Q: How does a binder grip a surface where acidic side chains and arginines lie among exposed aromatic and aliphatic groups? That is the problem posed by this site on the SUKH-4 immunity protein from Micromonospora.

The target is: MGVPVDDLPLPPAFEAVTAWAGAGRVLRAAELDVATWRLPEPQKAALVSCGVPLIDDLVGAVSFHAEPTRYRLAHFDDLDWVYGAAPGTGEVQVWASDGSTRFVNSTINHWLCSLHLVGRWLTSSTVIGRWDEDRQAEEAALAELADLLERIRALDPPAFGDGDHRTHFWPAVLDRWLY

The starting 94-residue minibinder is: SEYERHREALTEFFSLLLSGQAGSAAARRAFERLRGIYRLGPKETAELFREQRPFVPTREQLRALYRGAGLFFKANPEFRGEKRRFFAYVDFYV

Folding the sequences together gives this model.
Amino acid sequence: MGVPVDDLPLPPAFEAVTAWAGAGRVLRAAELDVATWRLPEPQKAALVSCGVPLIDDLVGAVSFHAEPTRYRLAHFDDLDWVYGAAPGTGEVQVWASDGSTRFVNSTINHWLCSLHLVGRWLTSSTVIGRWDEDRQAEEAALAELADLLERIRALDPPAFGDGDHRTHFWPAVLDRWLY
Amino acid sequence: SEYERHREALTEFFSLLLSGQAGSAAARRAFERLRGIYRLGPKETAELFREQRPFVPTREQLRALYRGAGLFFKANPEFRGEKRRFFAYVDFYV
Repeated sequence: MGVPVDDLPLPPAFEAVTAWAGAGRVLRAAELDVATWRLPEPQKAALVSCGVPLIDDLVGAVSFHAEPTRYRLAHFDDLDWVYGAAPGTGEVQVWASDGSTRFVNSTINHWLCSLHLVGRWLTSSTVIGRWDEDRQAEEAALAELADLLERIRALDPPAFGDGDHRTHFWPAVLDRWLY
Repeated sequence: SEYERHREALTEFFSLLLSGQAGSAAARRAFERLRGIYRLGPKETAELFREQRPFVPTREQLRALYRGAGLFFKANPEFRGEKRRFFAYVDFYV
């Protein structure tokens, strides 16, 4: 028994993402960039209507290219990460420099929603930068991370699988992001 | 071998981070040794370790490594520019 096929989350509004990411820091695909991609139309539409936010230390550049085995969406040069969507399903994975992959999100829509949740947290949290002040400050920051993880899990349960950082992206990224 | 030297330096540094010695002179010296080996790029390093992972931490140990590294770089701000590259190493090896 699976989740209904048509039960995709709505992507965030471009304006909502821009509010935390900053003017000029959300890159939308042109319709022609993705027109020939073999993906469900709602996922291609999300790249056009929402766009992909730049997020320091996570999403360093955005580009929309078809490659032989994936549709490239974004990358982060410092860690040599490439985010791409699988043809057909739109499953988002990240490739590391050695070619290994980690599962990120079930679809492009889930990915854009996850980026919105994380990016908004990174820019609005008053405790993330205070983890080393004392035990209470670290506990407060960890509690915010736990809440964020639960929101991503509720949004996209497959994103968390067994939580192994070598196979799943969000658990590993959030574990280290505080420090 | 280069593999063995790299693994030994990383293991020594990790052991110090996990034992609460992130602020110690020993941790600083271990990191300085690792820096001398760490010049390998992520792709080359990953290829050296692909067949064998010399250290497979539990998830709790992995979080402790990230926390220890955070404390280390706060105690040694002259190495602050190395933190991002070090976390890339942890992503590839552990």

A: It has to pair charges while covering nonpolar patches. At the start, the binder's Arg59 and Arg63 form salt bridges with the target's Asp175, and its Arg67 with Glu138, while its Phe87 lies against the target's Arg176 and Tyr179. All the structures and binding outcomes here are computed, and none is measured.

Q: The first step combines R59F, R63M and R67L in the binder's helix 4. What happens?

A: The design ranks far worse, with no reliable pose. Nonpolar side chains cannot replace the salt bridges to the target's Asp175 and Glu138. That probably explains the drop, though no single mutation can be blamed.

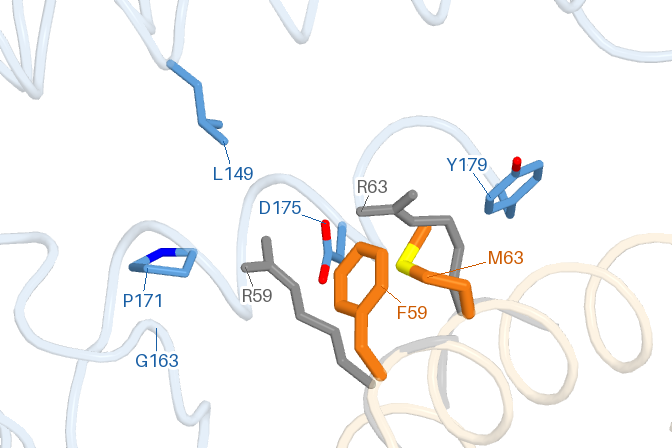
R59F and R63M are overlaid on the earlier pose near the target's Pro171, Asp175 and Tyr179, with old side chains gray, new ones orange and target residues blue. These views use one predicted model apiece and draw its polar contacts as dashes; only those that persist from model to model count as bonds in the text.

Q: What about A88P, in helix 5?

A: It ranks about the same and is not kept. Alanine only grazes the target's Leu79, whereas proline rests against Phe76, Leu79 and Trp81. Backbone strain from proline may offset the extra packing.

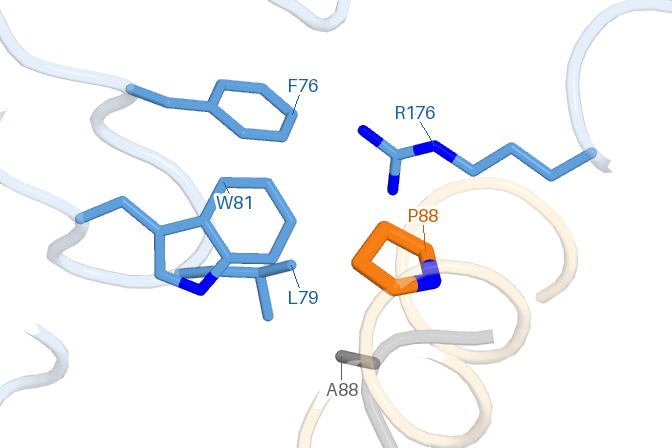
A88P is shown with the target's Phe76, Leu79 and Trp81.

Q: And R67P, in helix 4?

A: That ranks far worse, and the complex cannot be placed with confidence. Arginine lies against the target's Tyr179 and pairs with Glu138. Proline removes the charge and may also distort the helix, so the two effects cannot be separated.

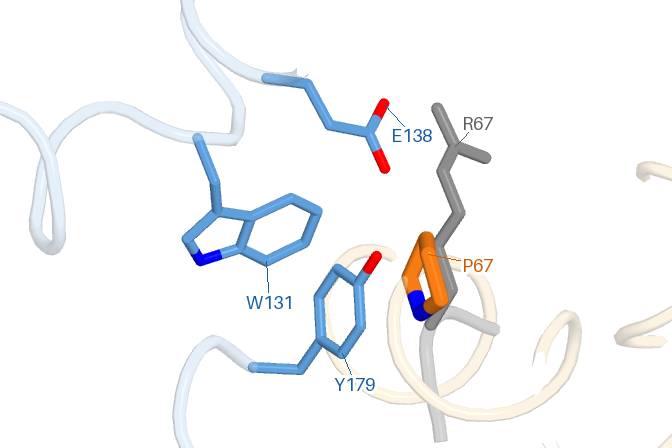
R67P is overlaid on the earlier pose beside the target's Trp131, Glu138 and Tyr179.

Q: How does L71A, also in helix 4, fare?

A: It ranks better and becomes the running best. Leucine leans on the target's Trp131, which alanine hardly reaches. Elsewhere, the binder's Pro57 and Arg59 gain hydrogen bonds to the target's His165 and Pro171, though its Asp91 loses a salt bridge to Arg176. Less bulk may let the helix settle differently.

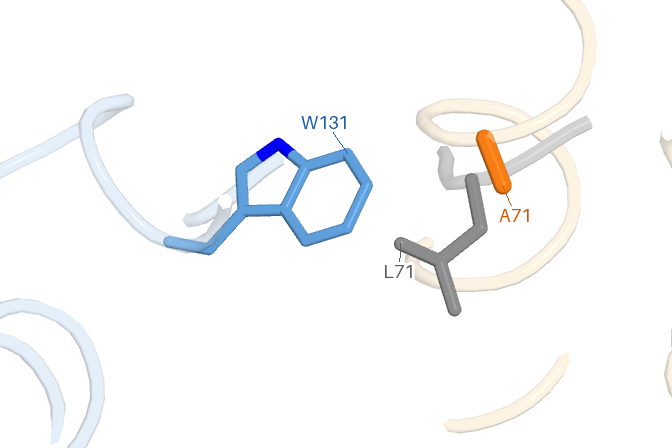
L71A is shown beside the target's Trp131.

Q: What follows from K74R in helix 4, with A88V and Y89A in helix 5?

A: Together they rank worse and are dropped. Arginine keeps lysine's salt bridge to the target's Asp132, and valine touches Leu79 as alanine does. Position 89 loses its faint contact with Leu79, as the binder's Pro42 loses its packing there and Arg59 its bond to the target's Pro171. The responsible mutation is unclear.

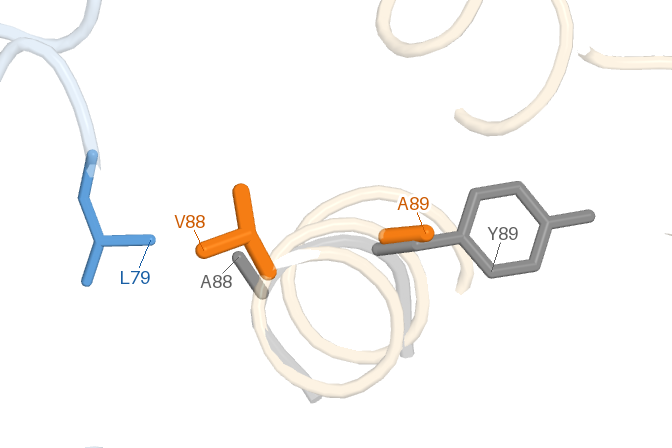
A88V and Y89A appear near the target's Leu79, with the old binder overlaid on the new pose.

Q: And P57E, in the loop before helix 4?

A: This ranks better and joins L71A in the running best. Proline's backbone hydrogen bond to the target's His165 goes, and glutamate only brushes Arg166. Meanwhile the binder's Arg53 gains a backbone hydrogen bond with Arg166, and its Pro42 shifts from the target's Leu79 to Ser97 and Asp98. A more flexible loop may allow this adjustment.

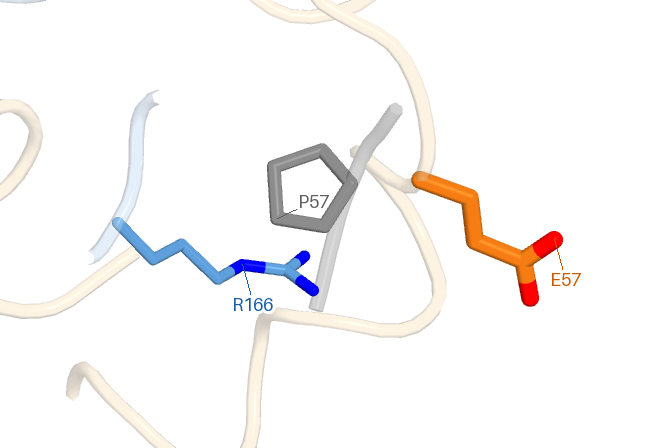
P57E appears near the target's Arg166, with the old binder overlaid on the new pose.

Q: Does L65I, in helix 4, change anything?

A: The ranking is essentially unchanged, so leucine stays. Neither of these similar side chains makes lasting contact with the target.

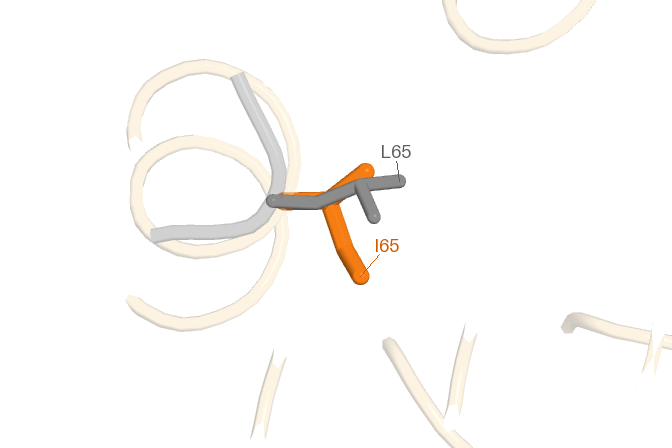
L65I is shown with no target residue close enough to draw.

Q: What about V94Y, at the binder's C-terminus?

A: It ranks worse, and valine stays. Both residues hydrogen-bond to the target's Arg166 through the backbone, so the ring adds no evident grip. The binder's Arg53 loses its contacts with Arg166, perhaps because the larger residue rearranges this corner.

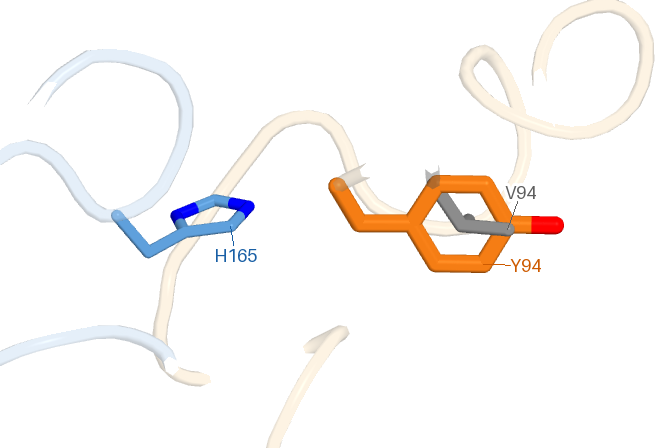
V94Y is shown near the target's His165.

Q: Suppose E57D in the loop comes with R67A in helix 4 and Y93V in helix 5?

A: The combination ranks far worse and is discarded. Aspartate gains a salt bridge to the target's Arg166, but alanine loses Glu138 and Trp131, keeping only Tyr179. Valine gives up tyrosine's packing on the target's Trp81 and hydrogen bond to Asp98, and scarcely reaches Arg102. Either loss could outweigh the new charge pair.

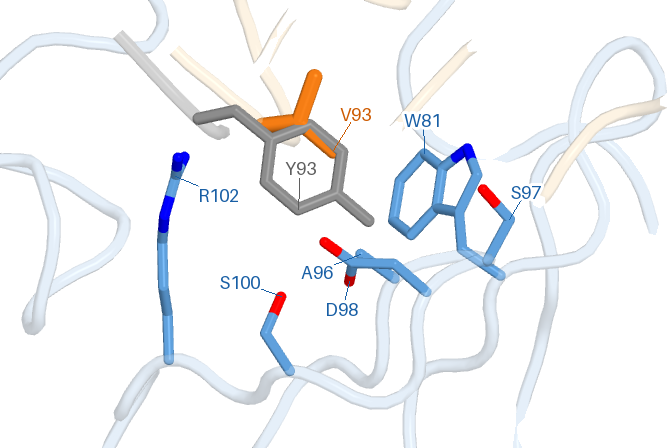
Y93V is shown with the target's Trp81, Asp98 and Arg102.

Q: How do I37L in a loop, E44K in helix 3 and R85Q in helix 5 fare together?

A: They rank better, and all three enter the running best. Binder positions 37 and 44 have no persistent target contact before or after, and glutamine touches the target's Leu79 less than arginine does. Elsewhere, the binder's Arg59 gains packing on Ala172 and its Asp91 a salt bridge to Arg102, while two backbone hydrogen bonds disappear. These contacts do not clearly explain the gain.

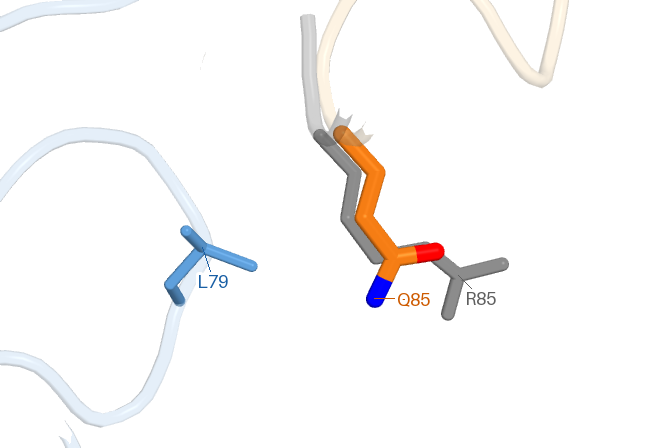
R85Q is shown beside the target's Leu79.

Q: And R50N, in helix 3?

A: It ranks about level and is not adopted. Arginine's salt bridge to the target's Asp98 vanishes, and asparagine makes no stable contact. The pair seems dispensable, or new packing, such as the binder's Arg63 against the target's Leu178, compensates.

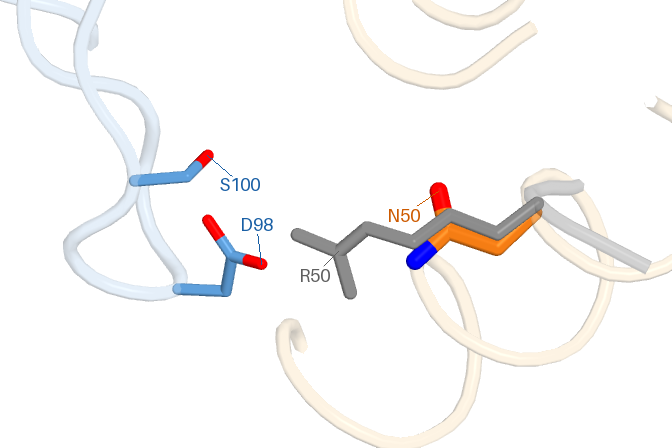
R50N is shown with the target's Asp98 and Ser100.

Q: What do P42F, K43S and R53F, all in helix 3, do?

A: They rank far worse and are not kept. Phe42 reaches the target's Leu79 and Ala96, retaining proline's contact with Asp98 but not Ser97. Ser43 loses lysine's contact with Asp98, and Phe53 barely meets Arg166, where arginine packs. The binder's Ala46 also leaves Asp98, suggesting that the helix sits differently.

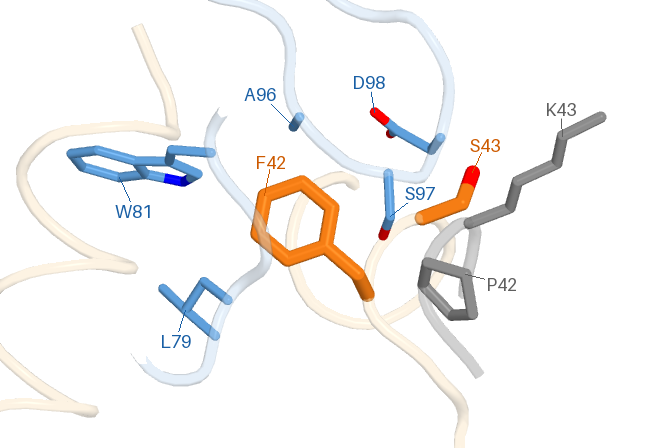
P42F and K43S are shown with the target's Leu79, Ala96, Ser97 and Asp98.

Q: What about R59S, in helix 4?

A: The design ranks worse, so arginine stays. It pairs with the target's Asp175, lies against Ala172 and hydrogen-bonds to the backbone of Pro171. Short, neutral serine does none of this, suggesting that the position needs reach and positive charge.

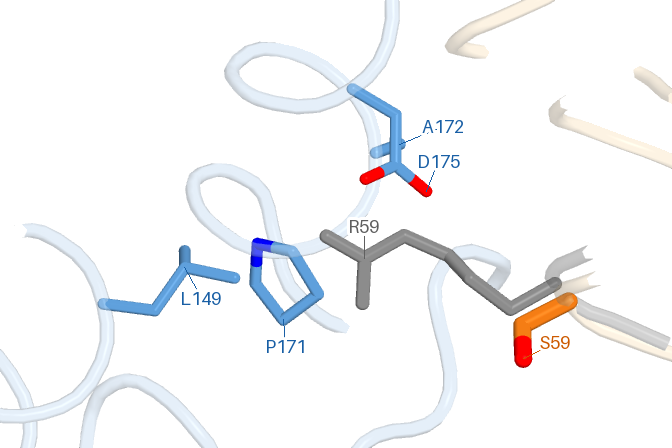
R59S is shown with the target's Pro171, Ala172 and Asp175.

Q: And D91A, in helix 5?

A: There is no real change in rank, and aspartate stays. Alanine still touches the target's Val173 but loses the salt bridge and backbone hydrogen bond with Arg102. Gains elsewhere, including the binder's Phe92 against the target's Phe76, may balance this.

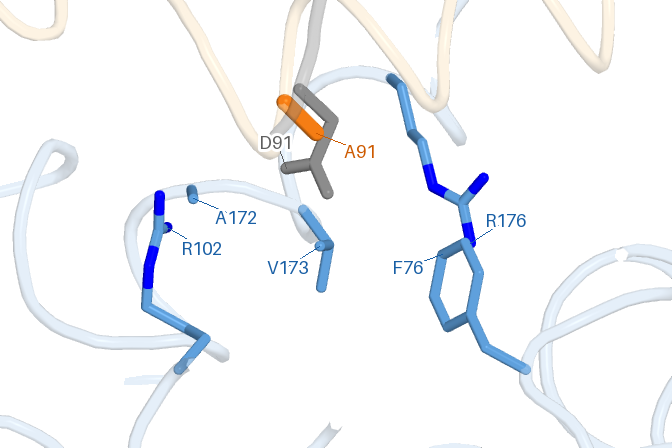
D91A is shown with the target's Arg102, Val173 and Arg176.

Q: How does R53D, in helix 3, turn out?

A: It ranks worse and is set aside. The binder's arginine packs against the target's Arg166 despite their like charges, whereas aspartate hardly touches it. Arginines can stack their flat ends, and such packing may be worth more than an opposite charge that falls short.

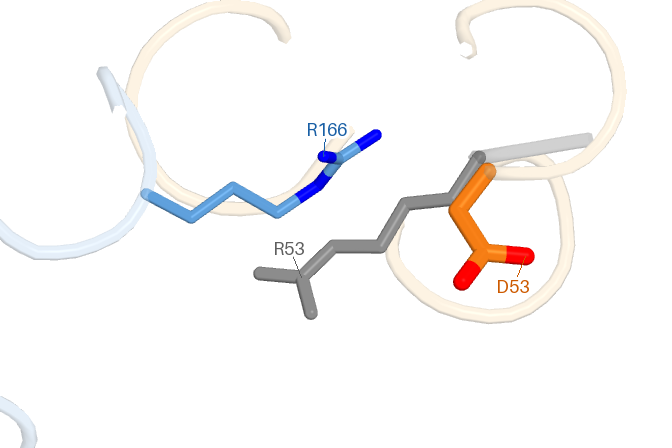
R53D is shown beside the target's Arg166.

Q: What about R67I in helix 4, with F87E and D91M in helix 5?

A: That variant ranks far worse and has no dependable pose. Isoleucine cannot pair with the target's Glu138, glutamate replaces the ring lying against Arg176, and methionine cannot form a salt bridge with Arg102. Since D91A is tolerated, the first two are likelier culprits.

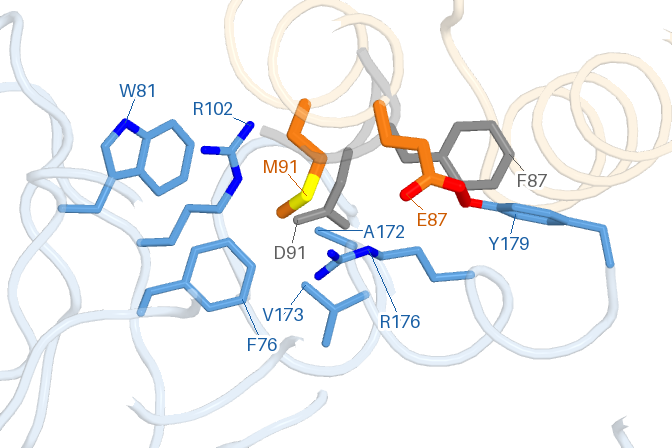
D91M and F87E are shown with the target's Arg102, Val173, Arg176 and Tyr179.

Q: Which design is best overall?

A: The one carrying I37L, E44K, P57E, L71A and R85Q. It ranks far better than the start and has a confidently predicted interface.

Its sequence is: SEYERHREALTEFFSLLLSGQAGSAAARRAFERLRGLYRLGPKKTAELFREQRPFVETREQLRALYRGAGAFFKANPEFRGEKRQFFAYVDFYV

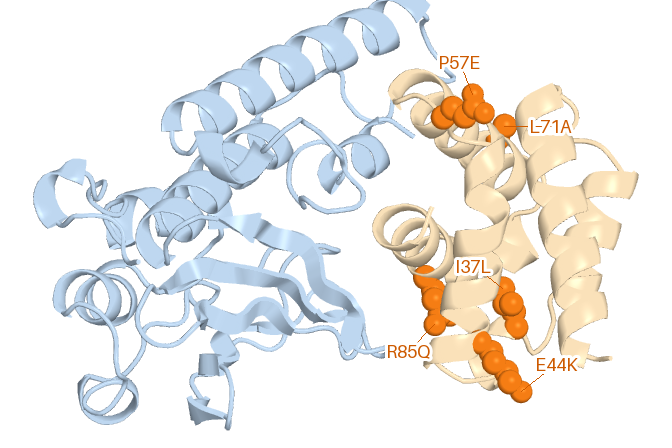
The final complex shows the target in pale blue, the binder in pale orange and the changed side chains as orange spheres.

Q: What does this target want from a binder?

A: The predictions favor long, positive side chains facing its acids: the binder's Arg59 and Arg63 at Asp175, Arg67 at Glu138, Lys74 at Asp132, and Arg84 at Asp57, Asp77 and Asp78. Arg59 has the cleanest support, and every variant lacking Arg67 ranks far worse. Aromatics supply much of the packing, with the binder's Tyr66 and Phe87 on the target's Arg176, and Phe92 and Tyr93 on Trp81, though none is tested alone.

The predictions also favor a small residue at binder position 71, glutamate over proline at 57, and arginine at 53. They argue against stripping the arginines from helix 4 or putting tyrosine at 94. Not every salt bridge appears essential, since those of the binder's Arg50 and Asp91 can each go with little predicted cost.